# Shaping a nanobody against a CHASE3 domain

The starting design is a nanobody that sits against a mostly helical patch on a CHASE3 domain-containing protein from Gammaproteobacteria. All structures and binding effects here are computed, and only experiments could confirm them.

The target sequence: MDQTNKSQEIHAEAMELETALLRQNSQFRGFLVTGDASYLKSYYEARDDFDETSQKLEAVVADPDKAAQVRSARDDTLTWRHDWGDRLIGV

The starting nanobody: QVQLAESGGGLVQAGGSLRLSCAASGRTSDILYMGWFRQAPGKERDFVAGIIWASGITYYADSVKGRFTITRDNYKNTLYLQMDSLKPEDTAVYYCKGLYWNQATGLLAEVWGQGTLVTVSS

Folding the sequences together gives this model.
């Protein structure tokens, strides 16, 4: 019972992580293409969701290959935020 | 996929000028932003200048404002860096970096060129 609930929770969090990652990237693209600030609001919402979900997953995932994939995705996102996102928004 | 190739580096005396080029190839319609970075010996890579591809809005590091000018040619998918009033401290390997949309993954992706050496002699 508890192992089934943990497995279902990990799957749901992984799906949420992928969704947040895709939204973060697509909304930032929308801002770069159009200049429309509504994309920035959605970008920050997805950015917060991604950061929260990735931290939860890193804490609970037992499979070292999956944990490394989560960590790599987080590291990549933080890198381009430093190099591009924060610089380009100018706020 | 996007690929970047820099050119235009070389040896120049202090006070001189150079123009760097960065040609983009591949899925260039997916380019969102391009920029120049530089790495001096024993130092980290530092931002120099960047441009949002669609709008043409530019950004400059404080150390190069007024001396360097970033431009782009949307038709040729080429980024330029005009470097004037060069100083010995501008000596570095200059790298072109691009941010593009990867349609296969639905994610933003980064790409670097191989670098071009600029040496400014005193």
């Amino acid at each position: 019972m508890d192992q089934t609930n943990k497995s279902q929770e990990i799957h749901a969090e992984a799906m949420e992580l992928e969704t947040a990652l895709l939204r973060q990237n697509s909304q930032f693209r929308g801002f770069l293409v159009t200049g429309d600030a509504s994309y920035l609001k959605s970008y920050y919402e997805a950015r917060d969701d991604f950061d929260e979900t990735s931290q939860k997953l890193e804490a609970v995932v037992a499979d070292p290959d999956k944990a490394a994939q989560v960590r790599s995705a987080r590291d990549d996102t933080l890198t381009w935020r430093h190099d591009w996102g924060d610089r380009l928004i100018g706020v | 996929q996007v690929q970047l190739a820099e050119s235009g580096g070389g040896l120049v005396q202090a006070g001189g000028s150079l123009r760097l080029s960065c040609a983009a190839s591949g899925r260039t319609s997916d380019i969102l932003y391009m920029g120049w970075f530089r790495q001096a010996p024993g130092k980290e890579r530092d931002f120099v200048a960047g441009i949002i591809w669609a709008s043409g809005i530019t950004y400059y590091a404080d150390s190069v404002k007024g001396r360097f000018t970033i431009t782009r040619d949307n038709y040729k998918n080429t980024l330029y860096l005009q470097m004037d009033s060069l100083k010995p401290e501008d000596t570095a390997v200059y790298y072109c970096k691009g941010l593009y949309w990867n349609q296969a993954t639905g994610l933003l992706a980064e790409v670097w060129g191989q670098g071009t050496l600029v040496t400014v002699s005193s």

Residues are numbered sequentially along each chain, without an antibody numbering scheme. The nanobody's CDR3 loop spans two helical stretches of the target, roughly Leu21 to Arg29 and Trp80 to Trp84. CDR1, CDR2 and a framework residue cover the target's Leu32, Arg87 and Leu88. Each mutant is built on the incumbent, the best design so far, and compared with it. Changes are always to the nanobody.

1. What happens with Gly35 to Phe in CDR1 and Lys97 to Arg in CDR3? Gly35 grazes the target's Trp84, while Lys97 lies against that ring and forms a salt bridge with the target's Asp83. The mutant ranks far worse and has no reliable pose. Arginine keeps the charge, but either larger side chain may crowd Trp84.

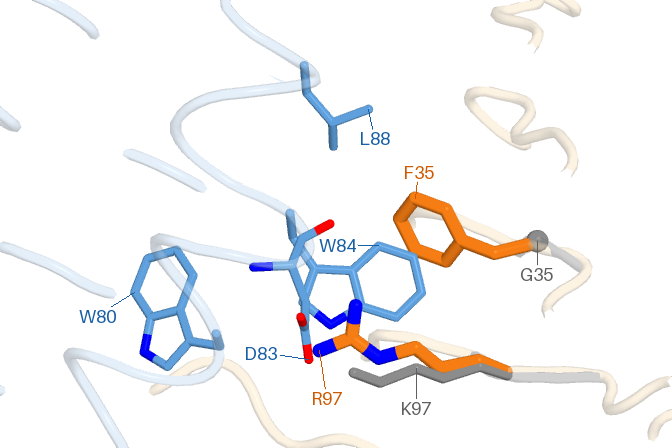
Lys97 to Arg and Gly35 to Phe, overlaid on the earlier pose near the target's Asp83 and Trp84, with old side chains gray, new ones orange and target residues blue. Only one of the repeated predictions is pictured each time, with dashes for its possible hydrogen bonds; the description keeps to bonds found in a majority of the models.

2. How about Ala54 to Val in CDR2 and Gly98 to Ala in CDR3? Ala54 brushes the target's Leu32 and Val33, and Gly98 skims its Trp84. By the model, this mutant is less likely to bind. Its placement is uncertain, perhaps because one of these sites has little spare room.

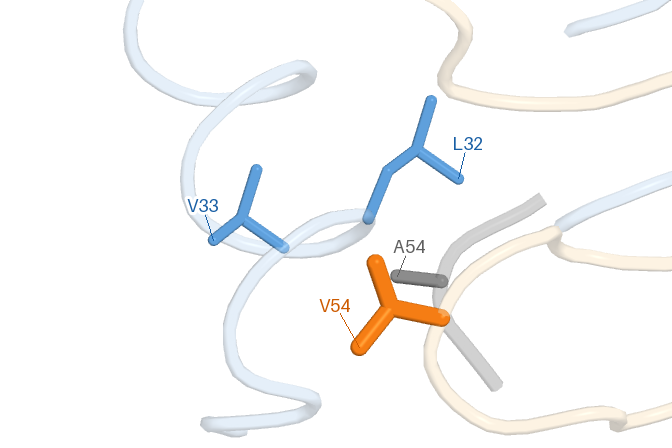
Ala54 to Val, beside the target's Leu32 and Val33.

3. What do Met34 to Leu in CDR1 and Glu110 to Gln in CDR3 do? Met34 has no lasting target contact. Glu110 rests on the target's Trp80 and Trp84, hydrogen-bonds to the latter and sits near its negative Asp83. The pair is predicted to stabilize the complex and becomes the incumbent. Gln110 keeps the tryptophan contacts, and the nanobody's Phe37 and Ile52 now reach the target's Trp84 and Leu88, respectively. Relief of charge repulsion is a plausible cause, though Leu34 could help from within the fold.

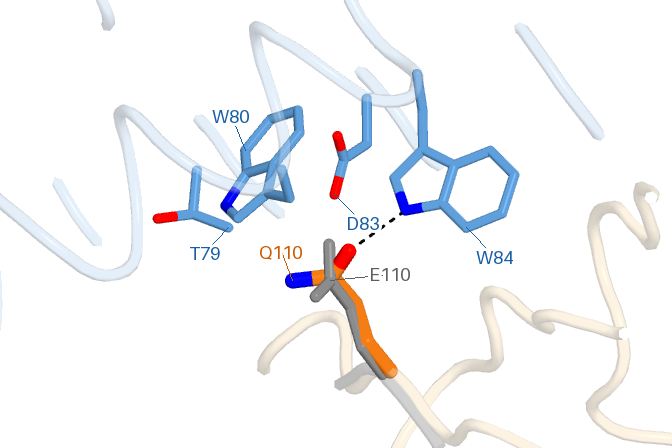
Glu110 to Gln, with the target's Trp80, Asp83 and Trp84.

4. What follows from Gly98 to Pro and Thr105 to Ile, both in CDR3? The old residues only skim the target's Trp84 and Leu22, respectively. The mutant ranks far worse. Those light contacts persist, but Gln110 loses the target's Trp80. Proline may force the loop into a different shape, although Ile105 could also contribute.

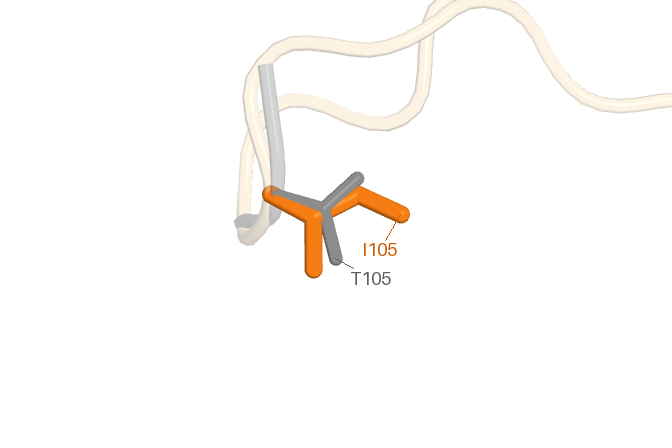
Thr105 to Ile, with no target residue close enough to draw.

5. And if Thr105 to Ile comes with Leu99 to Ser? Thr105 is at the fringe by the target's Leu22, while Leu99 in CDR3 presses on its Trp84. The model finds binding much less likely and settles on no dependable pose. Serine probably leaves the ring poorly covered, but Ile105 is again a suspect.

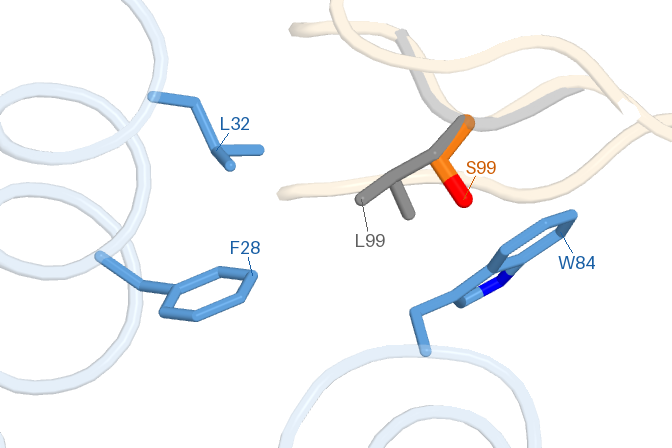
Leu99 to Ser, overlaid on the earlier pose near the target's Phe28, Leu32 and Trp84.

6. How do Tyr59 to Trp in CDR2 and Leu108 to Ile in CDR3 fare? Tyr59 touches the target's Leu88 and hydrogen-bonds to its backbone. Leu108 nestles against the target's Asn25, Phe28 and Trp80, with its own backbone hydrogen-bonded to Asn25. This mutant ranks worse. Trp59 keeps the packing but loses the hydrogen bond, and Ile108 trades Trp80 for the target's Arg29. Either loss could matter.

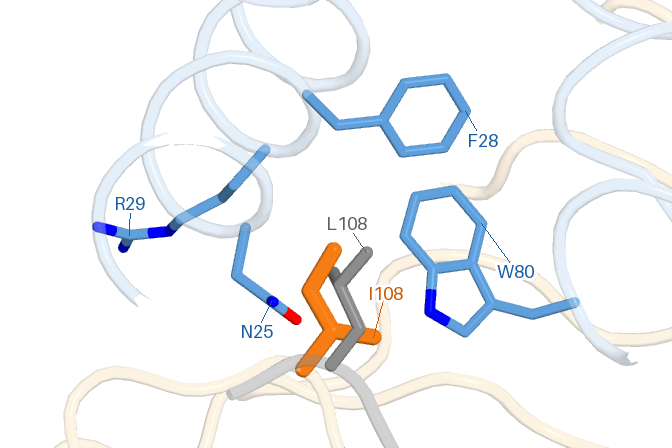
Leu108 to Ile, among the target's Asn25, Phe28, Arg29 and Trp80.

7. What about Leu32 to Gly in CDR1 and Gly106 to Arg in CDR3? The nanobody's Leu32 leans on the target's Arg29 and Leu32, and Gly106 passes lightly by the target's Leu22 and Asn25. The changes are predicted to destabilize the complex sharply, leaving no trustworthy pose. One removes a hydrophobic contact, and the other adds bulk where the loop may need glycine.

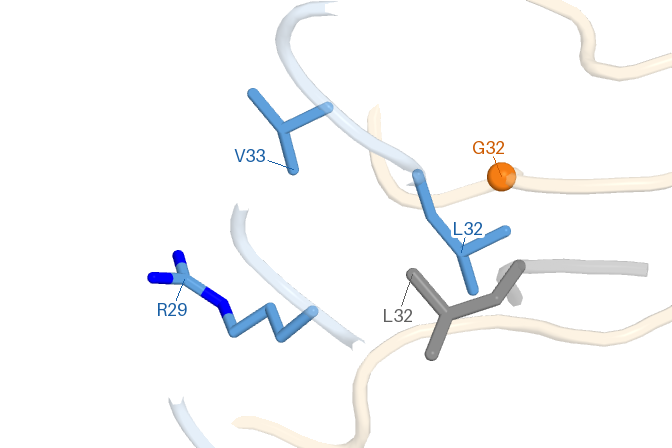
Leu32 to Gly, opposite the target's Arg29, Leu32 and Val33.

8. What comes of Ala54 to Pro and Leu108 to Tyr? In the incumbent, Ala54 rests against the target's Val33, and Leu108 against its Asn25, Phe28 and Trp80. The ranking is far worse, and the model cannot place the mutant reliably. Tyrosine may not fit the leucine's niche, or proline may distort CDR2.

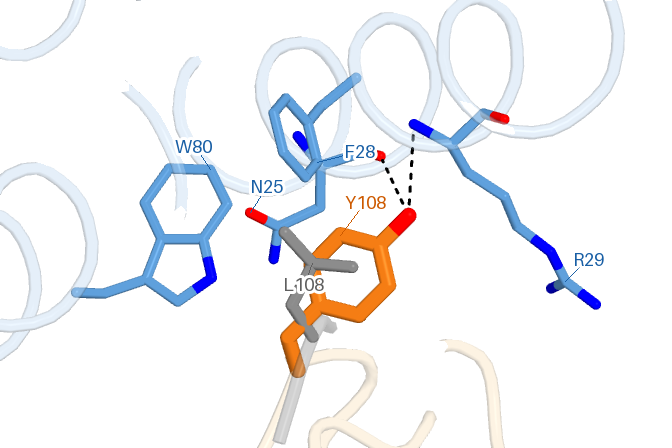
Leu108 to Tyr, with the target's Asn25, Phe28, Arg29 and Trp80.

9. Where do Gly98 to Ile and Leu107 to Ser lead? Gly98 grazes the target's Trp84, and Leu107 in CDR3 covers its Leu21 and Asn25. Binding is less likely, by the model. Ser107 only brushes Asn25, Leu108 loses its hydrogen bond and the target's Phe28, and Gln110 leaves the target's Trp80. CDR3 seems to loosen, and a new salt bridge from the nanobody's Asp30 to the target's Arg29 does not compensate.

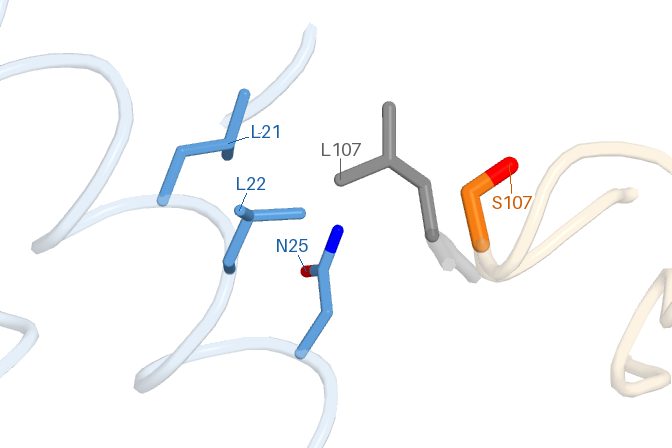
Leu107 to Ser, near the target's Leu21, Leu22 and Asn25.

10. What is the effect of Leu32 to Asp and Leu108 to Asp? The first leucine meets the target's Arg29 and Leu32, the second its Asn25, Phe28 and Trp80. The predicted destabilization is large, and no clear pose emerges. Even with Arg29 nearby, these sites probably suit leucine's greasy shape better than a charge that must shed water.

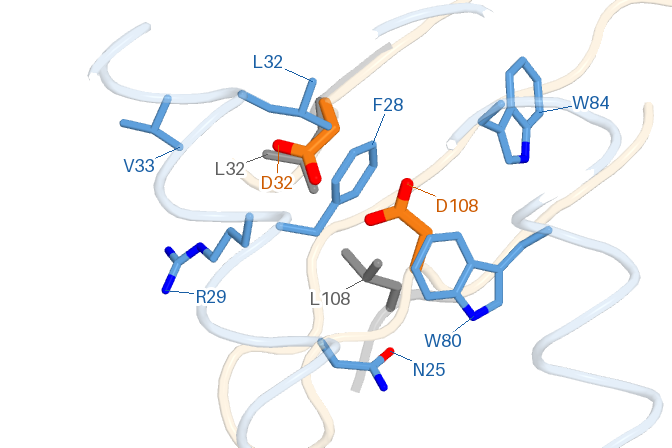
Leu108 to Asp and Leu32 to Asp, overlaid on the earlier pose near the target's Phe28, Arg29, Leu32 and Trp80.

11. How does the model treat Tyr33 to Ser in CDR1 and Ile57 to Arg in CDR2? Tyr33 lies across the target's Trp84 and Leu88, whereas Ile57 has no consistent partner. The mutant ranks better and takes over as incumbent. Ser33 touches only Trp84, Arg57 finds no stable contact, and Phe37 slips off Trp84. The contacts do not explain the gain.

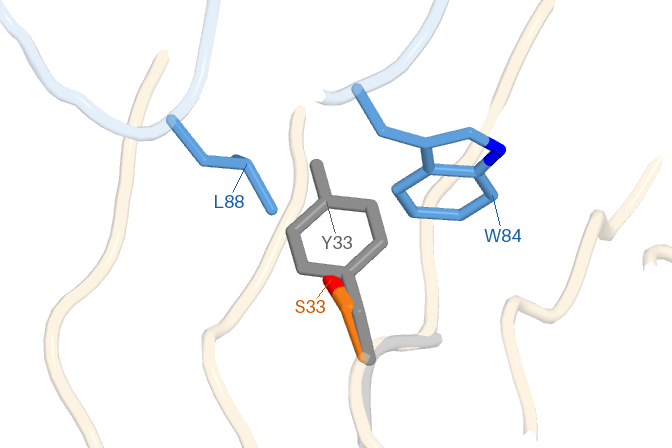
Tyr33 to Ser, beside the target's Trp84 and Leu88.

12. What about Ser55 to Asn in CDR2 with Gln110 to Met? Ser55 makes no regular target contact, while Gln110 meets the target's Trp80 and Trp84 and hydrogen-bonds to the latter. By the model, this mutant is more likely to bind, so both changes carry forward. Met110 keeps the tryptophans and adds the target's Thr79, and Ser33 now hydrogen-bonds to Trp84 instead. Flexible, nonpolar methionine plausibly suits this aromatic surface, though a contribution from Asn55, still out of contact, cannot be excluded.

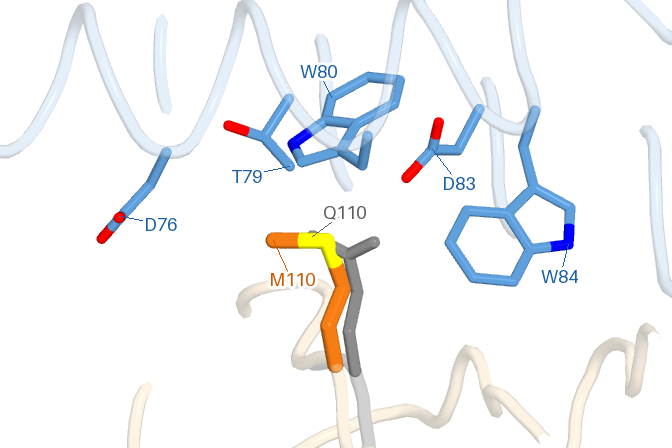
Gln110 to Met, with the target's Thr79, Trp80, Asp83 and Trp84.

13. What happens with Gly98 to Leu and Leu99 to Gln? Both old residues face the target's Trp84, the glycine lightly and the leucine closely. The mutant ranks far worse, with no convincing pose. Position 98 may lack room for a side chain, and glutamine may be a poor substitute for leucine against the ring.

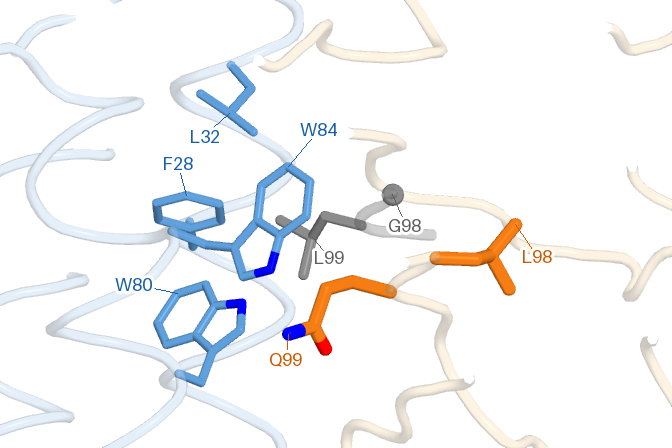
Leu99 to Gln and Gly98 to Leu, near the target's Phe28, Trp80 and Trp84.

14. How do Tyr59 to Gln and Trp101 to Glu play out? Tyr59 now lies on the target's Arg87 and Leu88, and Trp101 in CDR3 spans its Asn25, Ser26 and Arg29. The changes are predicted to destabilize the complex greatly. Glu101 forms a salt bridge with Arg29 but loses the other partners, Gln59 retains only glancing contact, and Leu107 shifts from the target's Asn25 to its Leu22. The charge pair apparently cannot replace broad aromatic packing.

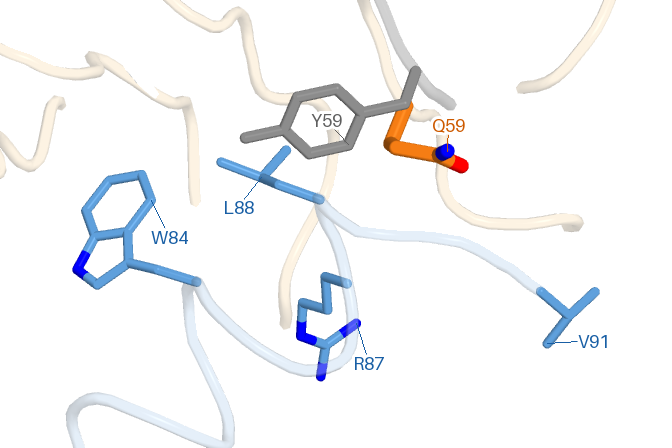
Tyr59 to Gln, near the target's Arg87 and Leu88.

15. And Arg57 to Leu with Lys97 to Ile? Arg57 just reaches the target's Val91, and Lys97 pairs with its Asp83 while lying against its Trp84. The model rates binding much less likely. Leu57 stays peripheral, Ile97 keeps Trp84 without the salt bridge, and Ile52 loses the target's Leu32. Leaving Asp83 without its partner is the likeliest cost.

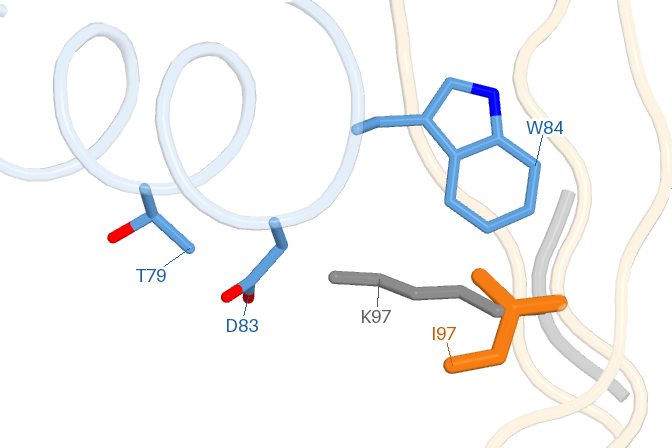
Lys97 to Ile, with the target's Thr79, Asp83 and Trp84.

16. What do Leu32 to Met and Leu99 to Tyr bring? The nanobody's Leu32 contacts the target's Arg29 and Leu32, and Leu99 contacts its Trp84. The ranking is far worse and the pose unresolved. Both replacements offer hydrophobic surface, so shape probably matters too at one or both sites.

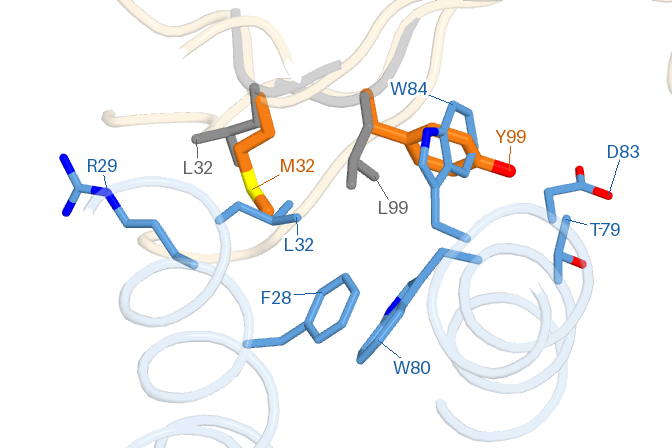
Leu99 to Tyr and Leu32 to Met, overlaid on the earlier pose near the target's Arg29, Leu32, Trp80 and Trp84.

The best design is mutant 12, which ranks far better than the start and has a confidently predicted interface. It carries Tyr33 to Ser, Met34 to Leu, Ser55 to Asn, Ile57 to Arg and Glu110 to Met.

Its sequence: QVQLAESGGGLVQAGGSLRLSCAASGRTSDILSLGWFRQAPGKERDFVAGIIWANGRTYYADSVKGRFTITRDNYKNTLYLQMDSLKPEDTAVYYCKGLYWNQATGLLAMVWGQGTLVTVSS

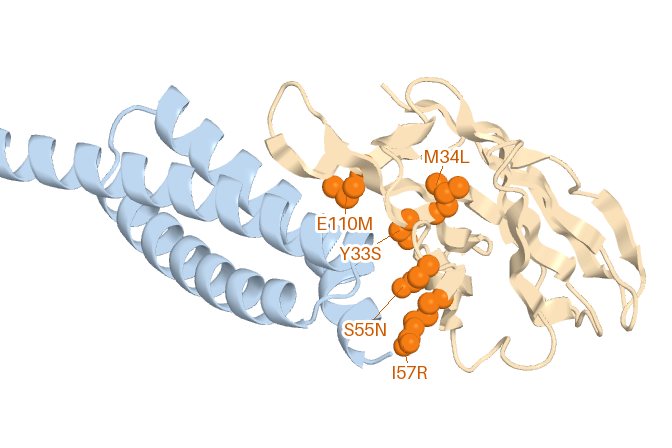
The final complex, with the target pale blue, the nanobody pale orange and side chains that differ from the start as orange spheres.

What does this target want? Because the changes came in pairs, each preference is an inference. Around the target's Trp80, Asp83 and Trp84, the predictions favor lysine at nanobody position 97 for the salt bridge, leucine at 99, an uncharged side chain such as methionine at 110 and a small hydrogen-bonding serine at 33. Along the target's Leu21 to Leu32, they favor leucines at 32, 107 and 108 and a broad tryptophan at 101. The nanobody's Phe47, Ile52 and Tyr59 supply hydrophobic and aromatic cover for the target's Arg87 and Leu88.

The predictions disfavor a negative charge beside the target's Asp83, replacing the nanobody's small Ala54 or Gly98, and giving up close packing for a new salt bridge. Even similar hydrophobic substitutes for the interface leucines appear only in mutants that rank worse.